Student: The target is a bacterial MoaD/ThiS family protein: MKVINLQIKFVGIPLKNVKKKDYFLTIKTNQENITLKDVLQALSEKGIYVDLNLPGILVLINGINYQFLGGLHSEIKNGALLVITTFAGGG

The starting minibinder is: GLSASEKLVKKIEKFIKKVKSKPKHTDKEKKKLRKKQNKIFDELAEADLSDPKVREAANKFKELFNNGVKLGNPGEPISEKELQKRKAKYLKSQ

Backbone model:
């Protein structure tokens, strides 16, 4: 059993269950490696639903767009900083 | 003086210019740029995104990362000490 702690910044996304831009997520797991997909699943279990098909959506993992890593299979290590953002009207 | 929105737009424009000033940055330069990137996202989270100049700057900022700009090493997290410091600050602000 390992514990993964990460920080998520939500920017320009009005989520009902996220009152502040910074969100701290803890995942307890028996898996050796945690992916972005696992993080999104854990968020959904807390009532936070992130739709990666939203127009203009951007997900950065430690400063790098997830699409230039492993996409949903990108590894998320303890201490990761994620930015999840969309900006209405343009991208 | 400049409004908060105008200051943010100028900060974003300066950041974009610095990122584009050369095709590759050293690891030390990337760390500085990543700190600025994070601060800009913090300011955007509080910004008036109904302002079209702010939205335009934010979209240009985002497009850097859609075009493959990388300001960190893949999978390199912050230290456990720094993580706990940020978590404590977050909990105090609740």
């Amino acid at each position: 059993m390992k514990v993964i702690n990460l920080q998520i910044k939500f920017v320009g996304i009005p989520l009902k269950n996220v009152k502040k831009k910074d969100y701290f997520l803890t995942i307890k797991t028996n898996q050796e490696n945690i992916t972005l997909k696992d993080v999104l699943q854990a968020l959904s279990e807390k009532g936070i639903y992130v739709d990666l098909n939203l127009p203009g959506i951007l997900v950065l993992i430690n400063g790098i767009n997830y699409q230039f890593l492993g996409g949903l299979h990108s590894e998320i290590k303890n201490g990761a900083l994620l930015v999840i953002t969309t900006f209405a009207g343009g991208g | 003086g400049l409004s908060a929105s105008e200051k943010l737009v100028k900060k974003i424009e300066k950041f974009i210019k610095k990122v584009k000033s050369k095709p590759k940055h050293t690891d030390k330069e990337k760390k500085k740029l990543r700190k600025k990137q994070n601060k800009i996202f913090d300011e955007l989270a509080e910004a008036d995104l109904s302002d079209p100049k702010v939205r335009e700057a934010a979209n240009k900022f985002k497009e850097l990362f859609n075009n493959g700009v990388k300001l960190g090493n893949p999978g390199e997290p912050i230290s456990e000490k720094e993580l706990q410091k940020r978590k404590a600050k977050y909990l105090k602000s609740q």

Tutor: Every structure and outcome here is a computer prediction, with nothing measured in a lab.

Student: What does F41Y do in the binder's second helix?

Tutor: It comes out far behind in the prediction. F41 rests against the target's V11, L60 and V83, whereas the variant cannot be placed reliably. That greasy patch probably accommodates a hydroxyl poorly.

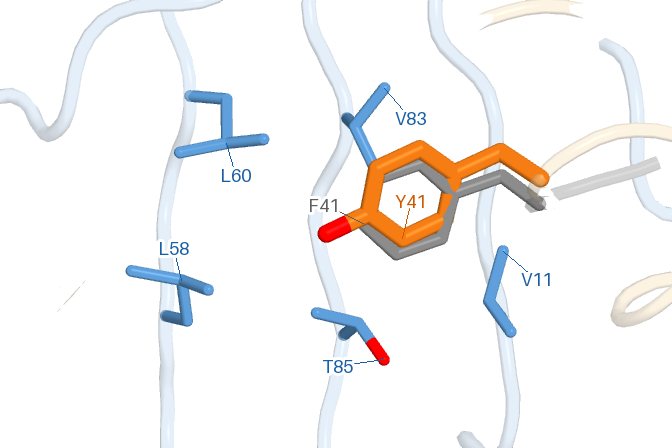
F41Y near target V11, L60 and V83, with the old side chain gray, the new one orange and target residues blue. Here and below, any dashes link polar atoms that lie close in one sampled model; only those that persist from model to model count as bonds in the text.

Student: And the loop replacement P77G?

Tutor: Predicted affinity is much higher, making this the incumbent. Proline lies against target N78 and G79; glycine only grazes N62 and G79, but binder I78 now reaches target L81. A more flexible loop may settle better.

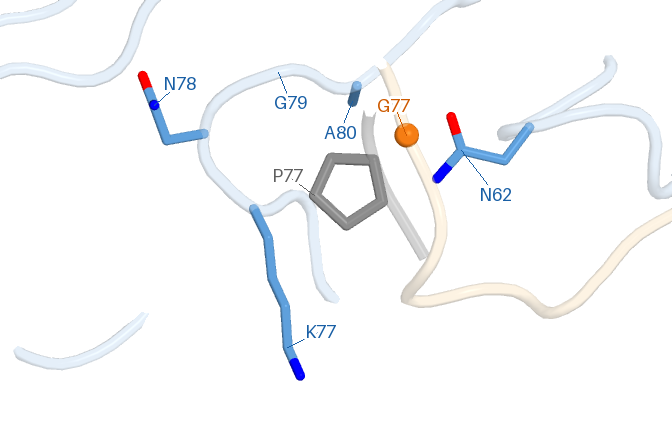
P77G near target N62, N78 and G79.

Student: What about A58F, K62L and R86N together?

Tutor: They outperform the incumbent in silico and are kept. In helix 3, F58 meets target V11 and A88, where alanine touched F87. L62 gives up lysine's hydrogen bond to target G56, keeps L58 and F87, and adds T85. In helix 4, N86 preserves the bond to target Q7. Better hydrophobic coverage may help, though no replacement is isolated.

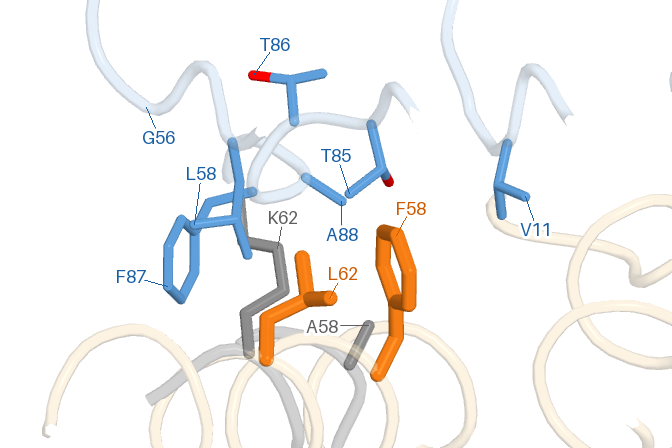
K62L and A58F near target V11, L58, T85, F87 and A88.

Student: How does the step with V69N and G72D go?

Tutor: It scores below the incumbent. Both loop positions only skim the target, yet binder Q37 loses its bond to target G63, and binder K70 leaves target I64. The loop may be reshaped.

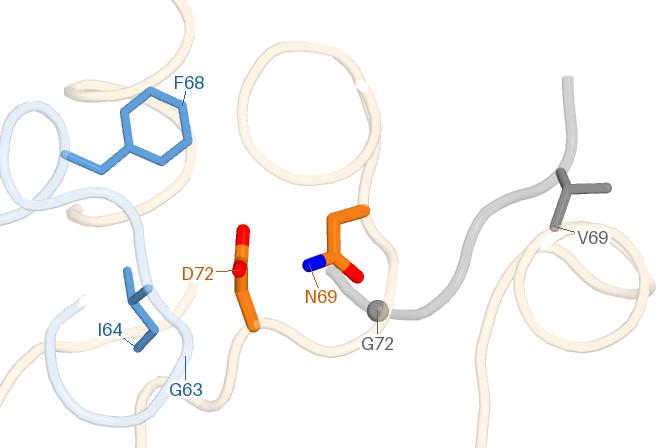
G72D and V69N near target G63 and I64, with the old binder laid onto the new pose.

Student: Suppose we combine A4P, F41Y and F58K?

Tutor: Predicted affinity is much lower. Position 4 stays off the interface, Y41 loses target V11, and K58 trades ring contacts for hydrogen bonds to target V11, T85 and T86. Since F41Y does badly alone, it could explain the drop.

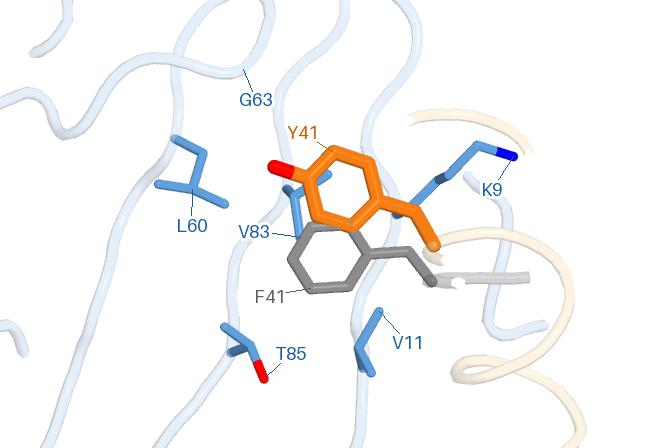
F41Y near target V11, L60 and V83.

Student: And F41V, R55S and F65T?

Tutor: That trio falls far behind in the prediction. V41 no longer reaches target V11 or L60, S55 loses arginine's bonds to the target's G89 and G90 backbone, and T65 keeps target L60 but loses the backbone bond to N65. All three shrink, probably leaving the interface underfilled.

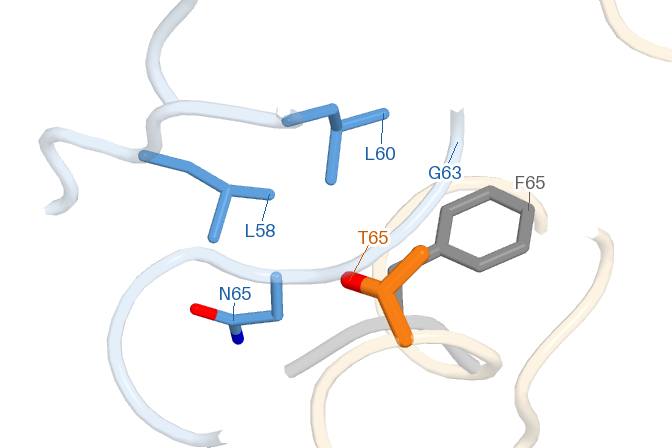
F65T near target L58, L60 and N65.

Student: What comes of Q37S, E43D and K87E?

Tutor: They score level with the incumbent, which stays. S37 loses the bond to target G63, although binder L71 gains one there, perhaps compensating. Position 43 has no lasting contact, and position 87 leans on target F24 with either charge.

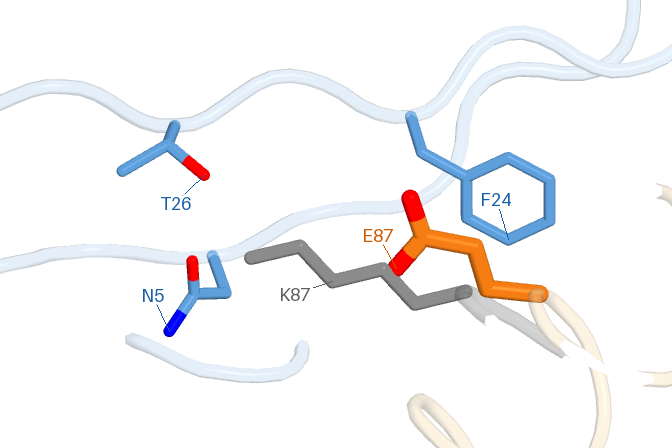
K87E near target F24.

Student: What if the replacement is F58Y?

Tutor: Predicted affinity is about the same. Tyrosine keeps contact with target A88 and hydrogen-bonds to T85 and the backbone of V11 and T86. Those partners may just repay the cost of taking its hydroxyl out of water.

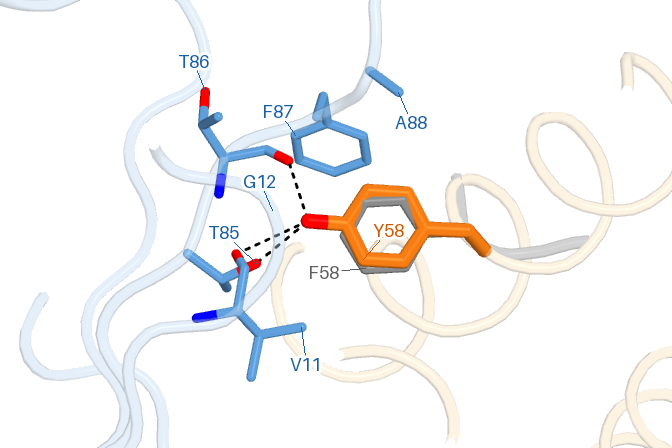
F58Y near target V11, T85, T86 and A88.

Student: How about R34S, F65M and P74A?

Tutor: This step underperforms badly in silico. Binder R34 and P74 both hydrogen-bond to target N62, and P74 also covers I64 and L69; their successors hold none of this. M65 keeps target L60 but loses the bond to N65. Any of these losses could matter.

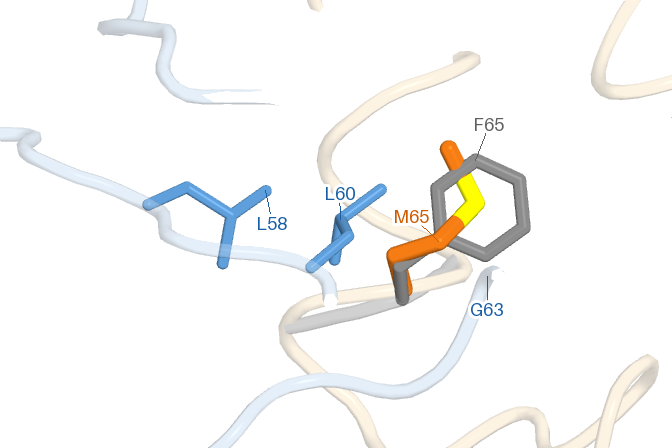
F65M near target L58, L60 and G63.

Student: And E46D, in helix 2?

Tutor: It ties in the prediction. Aspartate forms a salt bridge with target K21, which glutamate only brushes. Exposed charge pairs often add little, because water competes for them.

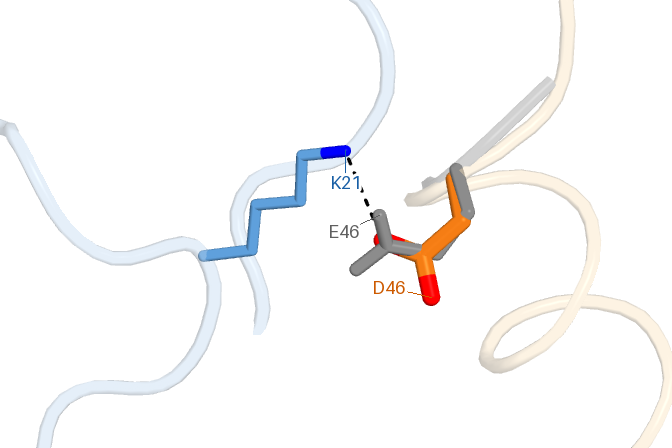
E46D beside target K21.

Student: What does G75D do in the loop?

Tutor: Predicted affinity hardly moves. Glycine is scarcely in contact, while aspartate pairs with target K77, but this salt bridge brings no evident gain.

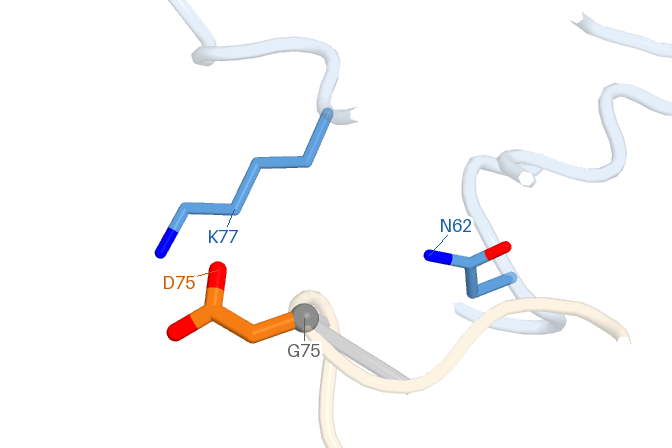
G75D near target N62 and K77.

Student: What happens with N73K and Y90A?

Tutor: The pair comes out ahead in the prediction and becomes the incumbent. Position 73 still just grazes target N62 and I64. A90 keeps target F24 but lets go of D22, and binder S93 loses a bond to target K20. These contacts don't explain the gain.

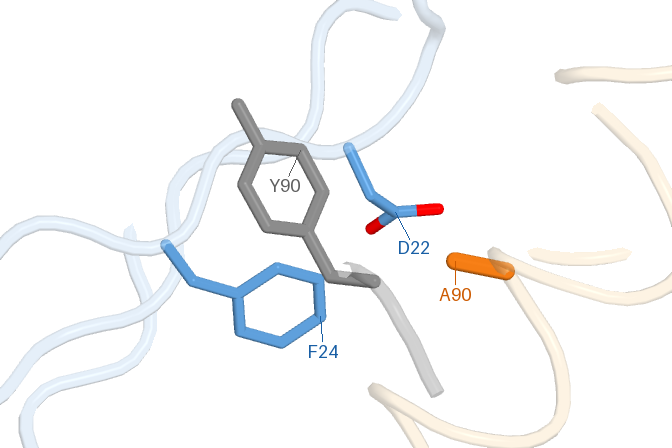
Y90A near target D22 and F24, with the old binder laid onto the new pose.

Student: And G75E?

Tutor: It scores even with the incumbent. Like glycine, glutamate only skims target N62 and K77, so neither acid offers a predicted advantage here.

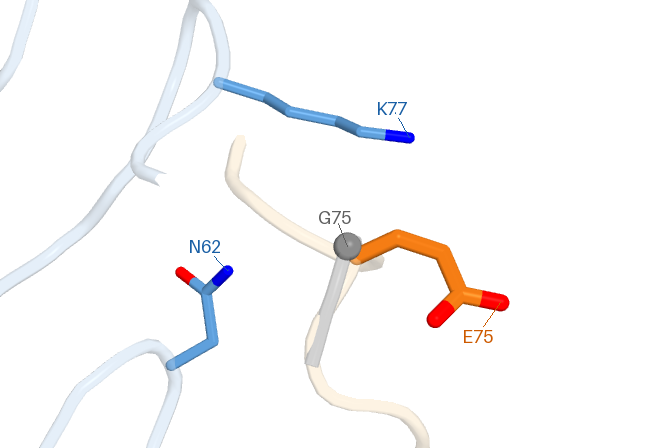
G75E near target N62 and K77.

Student: Where do R34T, G77V and I78V lead?

Tutor: Far below the incumbent in the prediction. T34 loses target N62 and G63, and binder Q37 and P74 lose their bonds to that loop too. V78 keeps its backbone bond to target G79, while V77 sits against target N78 and G79, as proline did. Losing arginine, filling position 77, or both may be responsible.

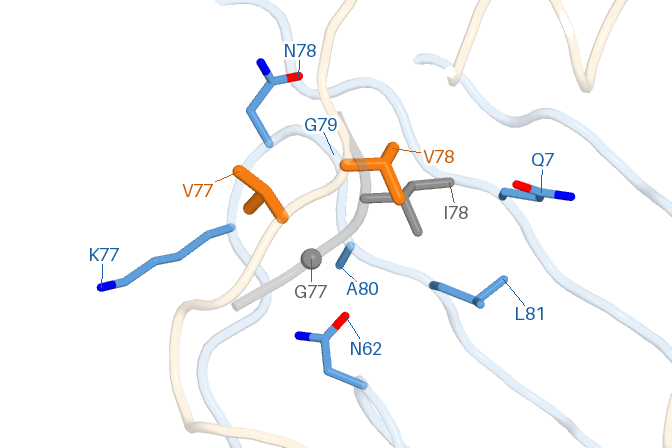
G77V and I78V near target N62, N78 and G79.

Student: What about L62M, F65M and Q94E?

Tutor: Predicted affinity drops sharply. M62 keeps leucine's partners, and E94 adds a salt bridge to target K20. M65 touches target L60 but again loses the bond to N65. Both steps containing F65M fare badly, suggesting the ring matters, though it is never changed alone.

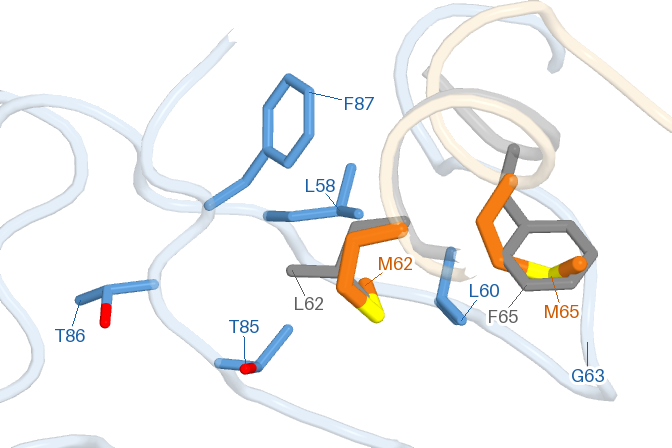
L62M and F65M near target L58, L60, T85 and F87.

Student: And N38R, F41K and L83N?

Tutor: They underperform heavily in silico, with no dependable bound arrangement. N38 had little contact, but F41 covered the hydrophobic patch and L83 lay against target N5 and F24. Burying a charge at position 41 is a plausible cause, though not an isolated one.

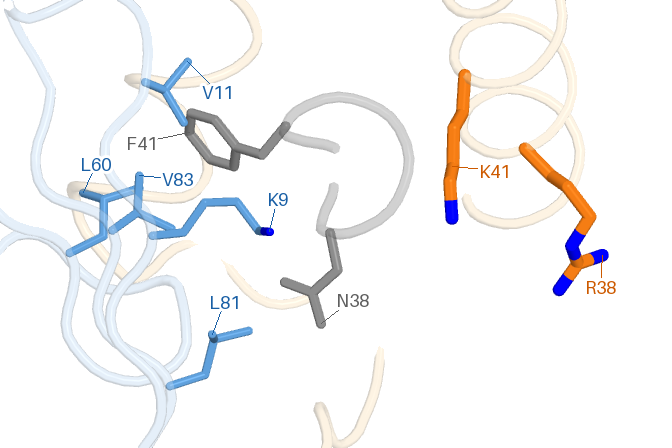
F41K and N38R near target V11, L60, L81 and V83, with the variant laid onto the earlier design's pose.

Student: How do V69A and I78L fare?

Tutor: They match the incumbent in the prediction. A69 remains peripheral. L78 touches target Q7 and L81 and keeps the bond to G79, which uses only backbone atoms and so can survive a side-chain swap.

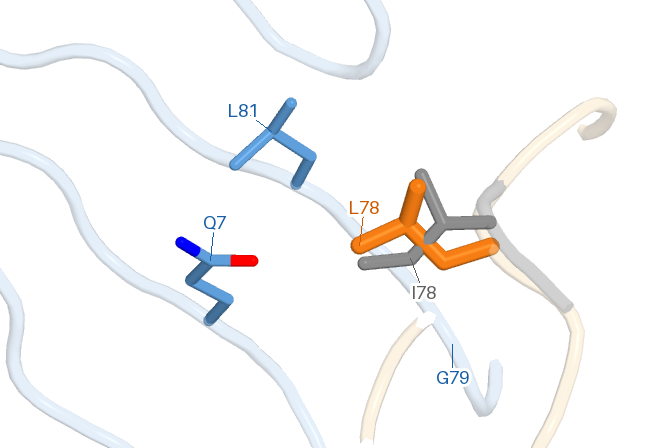
I78L near target Q7, G79 and L81.

Student: And L62S?

Tutor: It scores far below the incumbent. Leucine fits against target L58, T85 and F87, whereas serine only grazes L58. Binder F58 also loses target V11, and binder R55 slips off A88. A small polar residue probably leaves a gap that unsettles its neighbours.

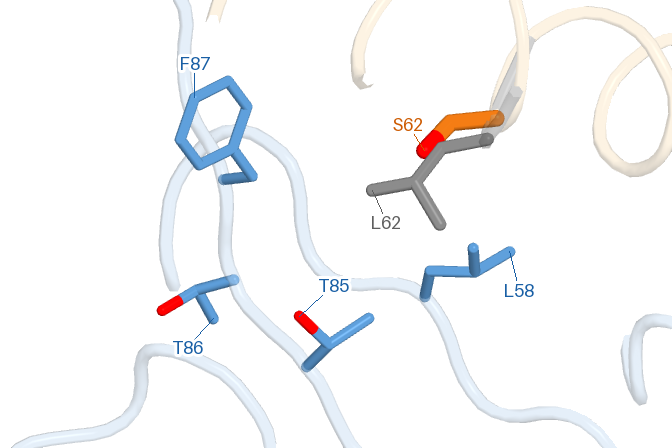
L62S near target L58, T85 and F87.

Student: Which design is best overall?

Tutor: The one carrying P77G, A58F, K62L, R86N, N73K and Y90A, with predicted affinity far above the start: GLSASEKLVKKIEKFIKKVKSKPKHTDKEKKKLRKKQNKIFDELAEADLSDPKVREAFNKFLELFNNGVKLGKPGEGISEKELQKNKAKALKSQ

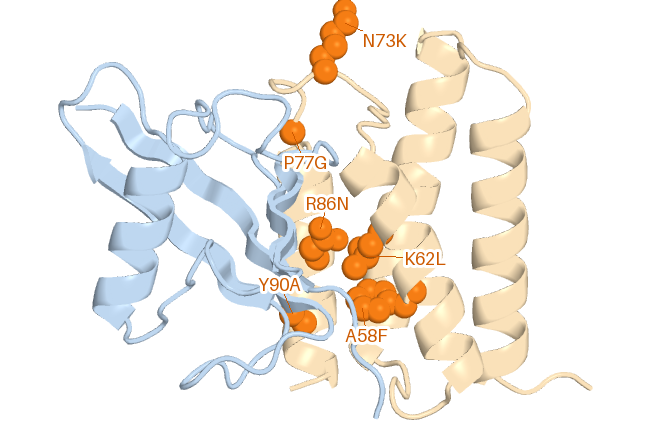
The final complex, with the target pale blue, the binder pale orange and side chains that differ from the start as orange spheres.

Student: So what does this target want from a binder?

Tutor: The predictions favor hydrophobic cover for its strands: phenylalanine at binder position 41 over target V11, L60 and V83, and a sizeable side chain such as leucine at 62 against target L58, T85 and F87. They also favor glycine over proline at binder position 77, and accept either phenylalanine or tyrosine at 58.

Combined replacements suggest, less firmly, keeping binder F65 on target L60, and binder R34 and P74 along the target's N62 loop. Avoid tyrosine at 41, and probably charged or small residues there, as well as serine at 62. Extra salt bridges at the rim bring no predicted gain on their own.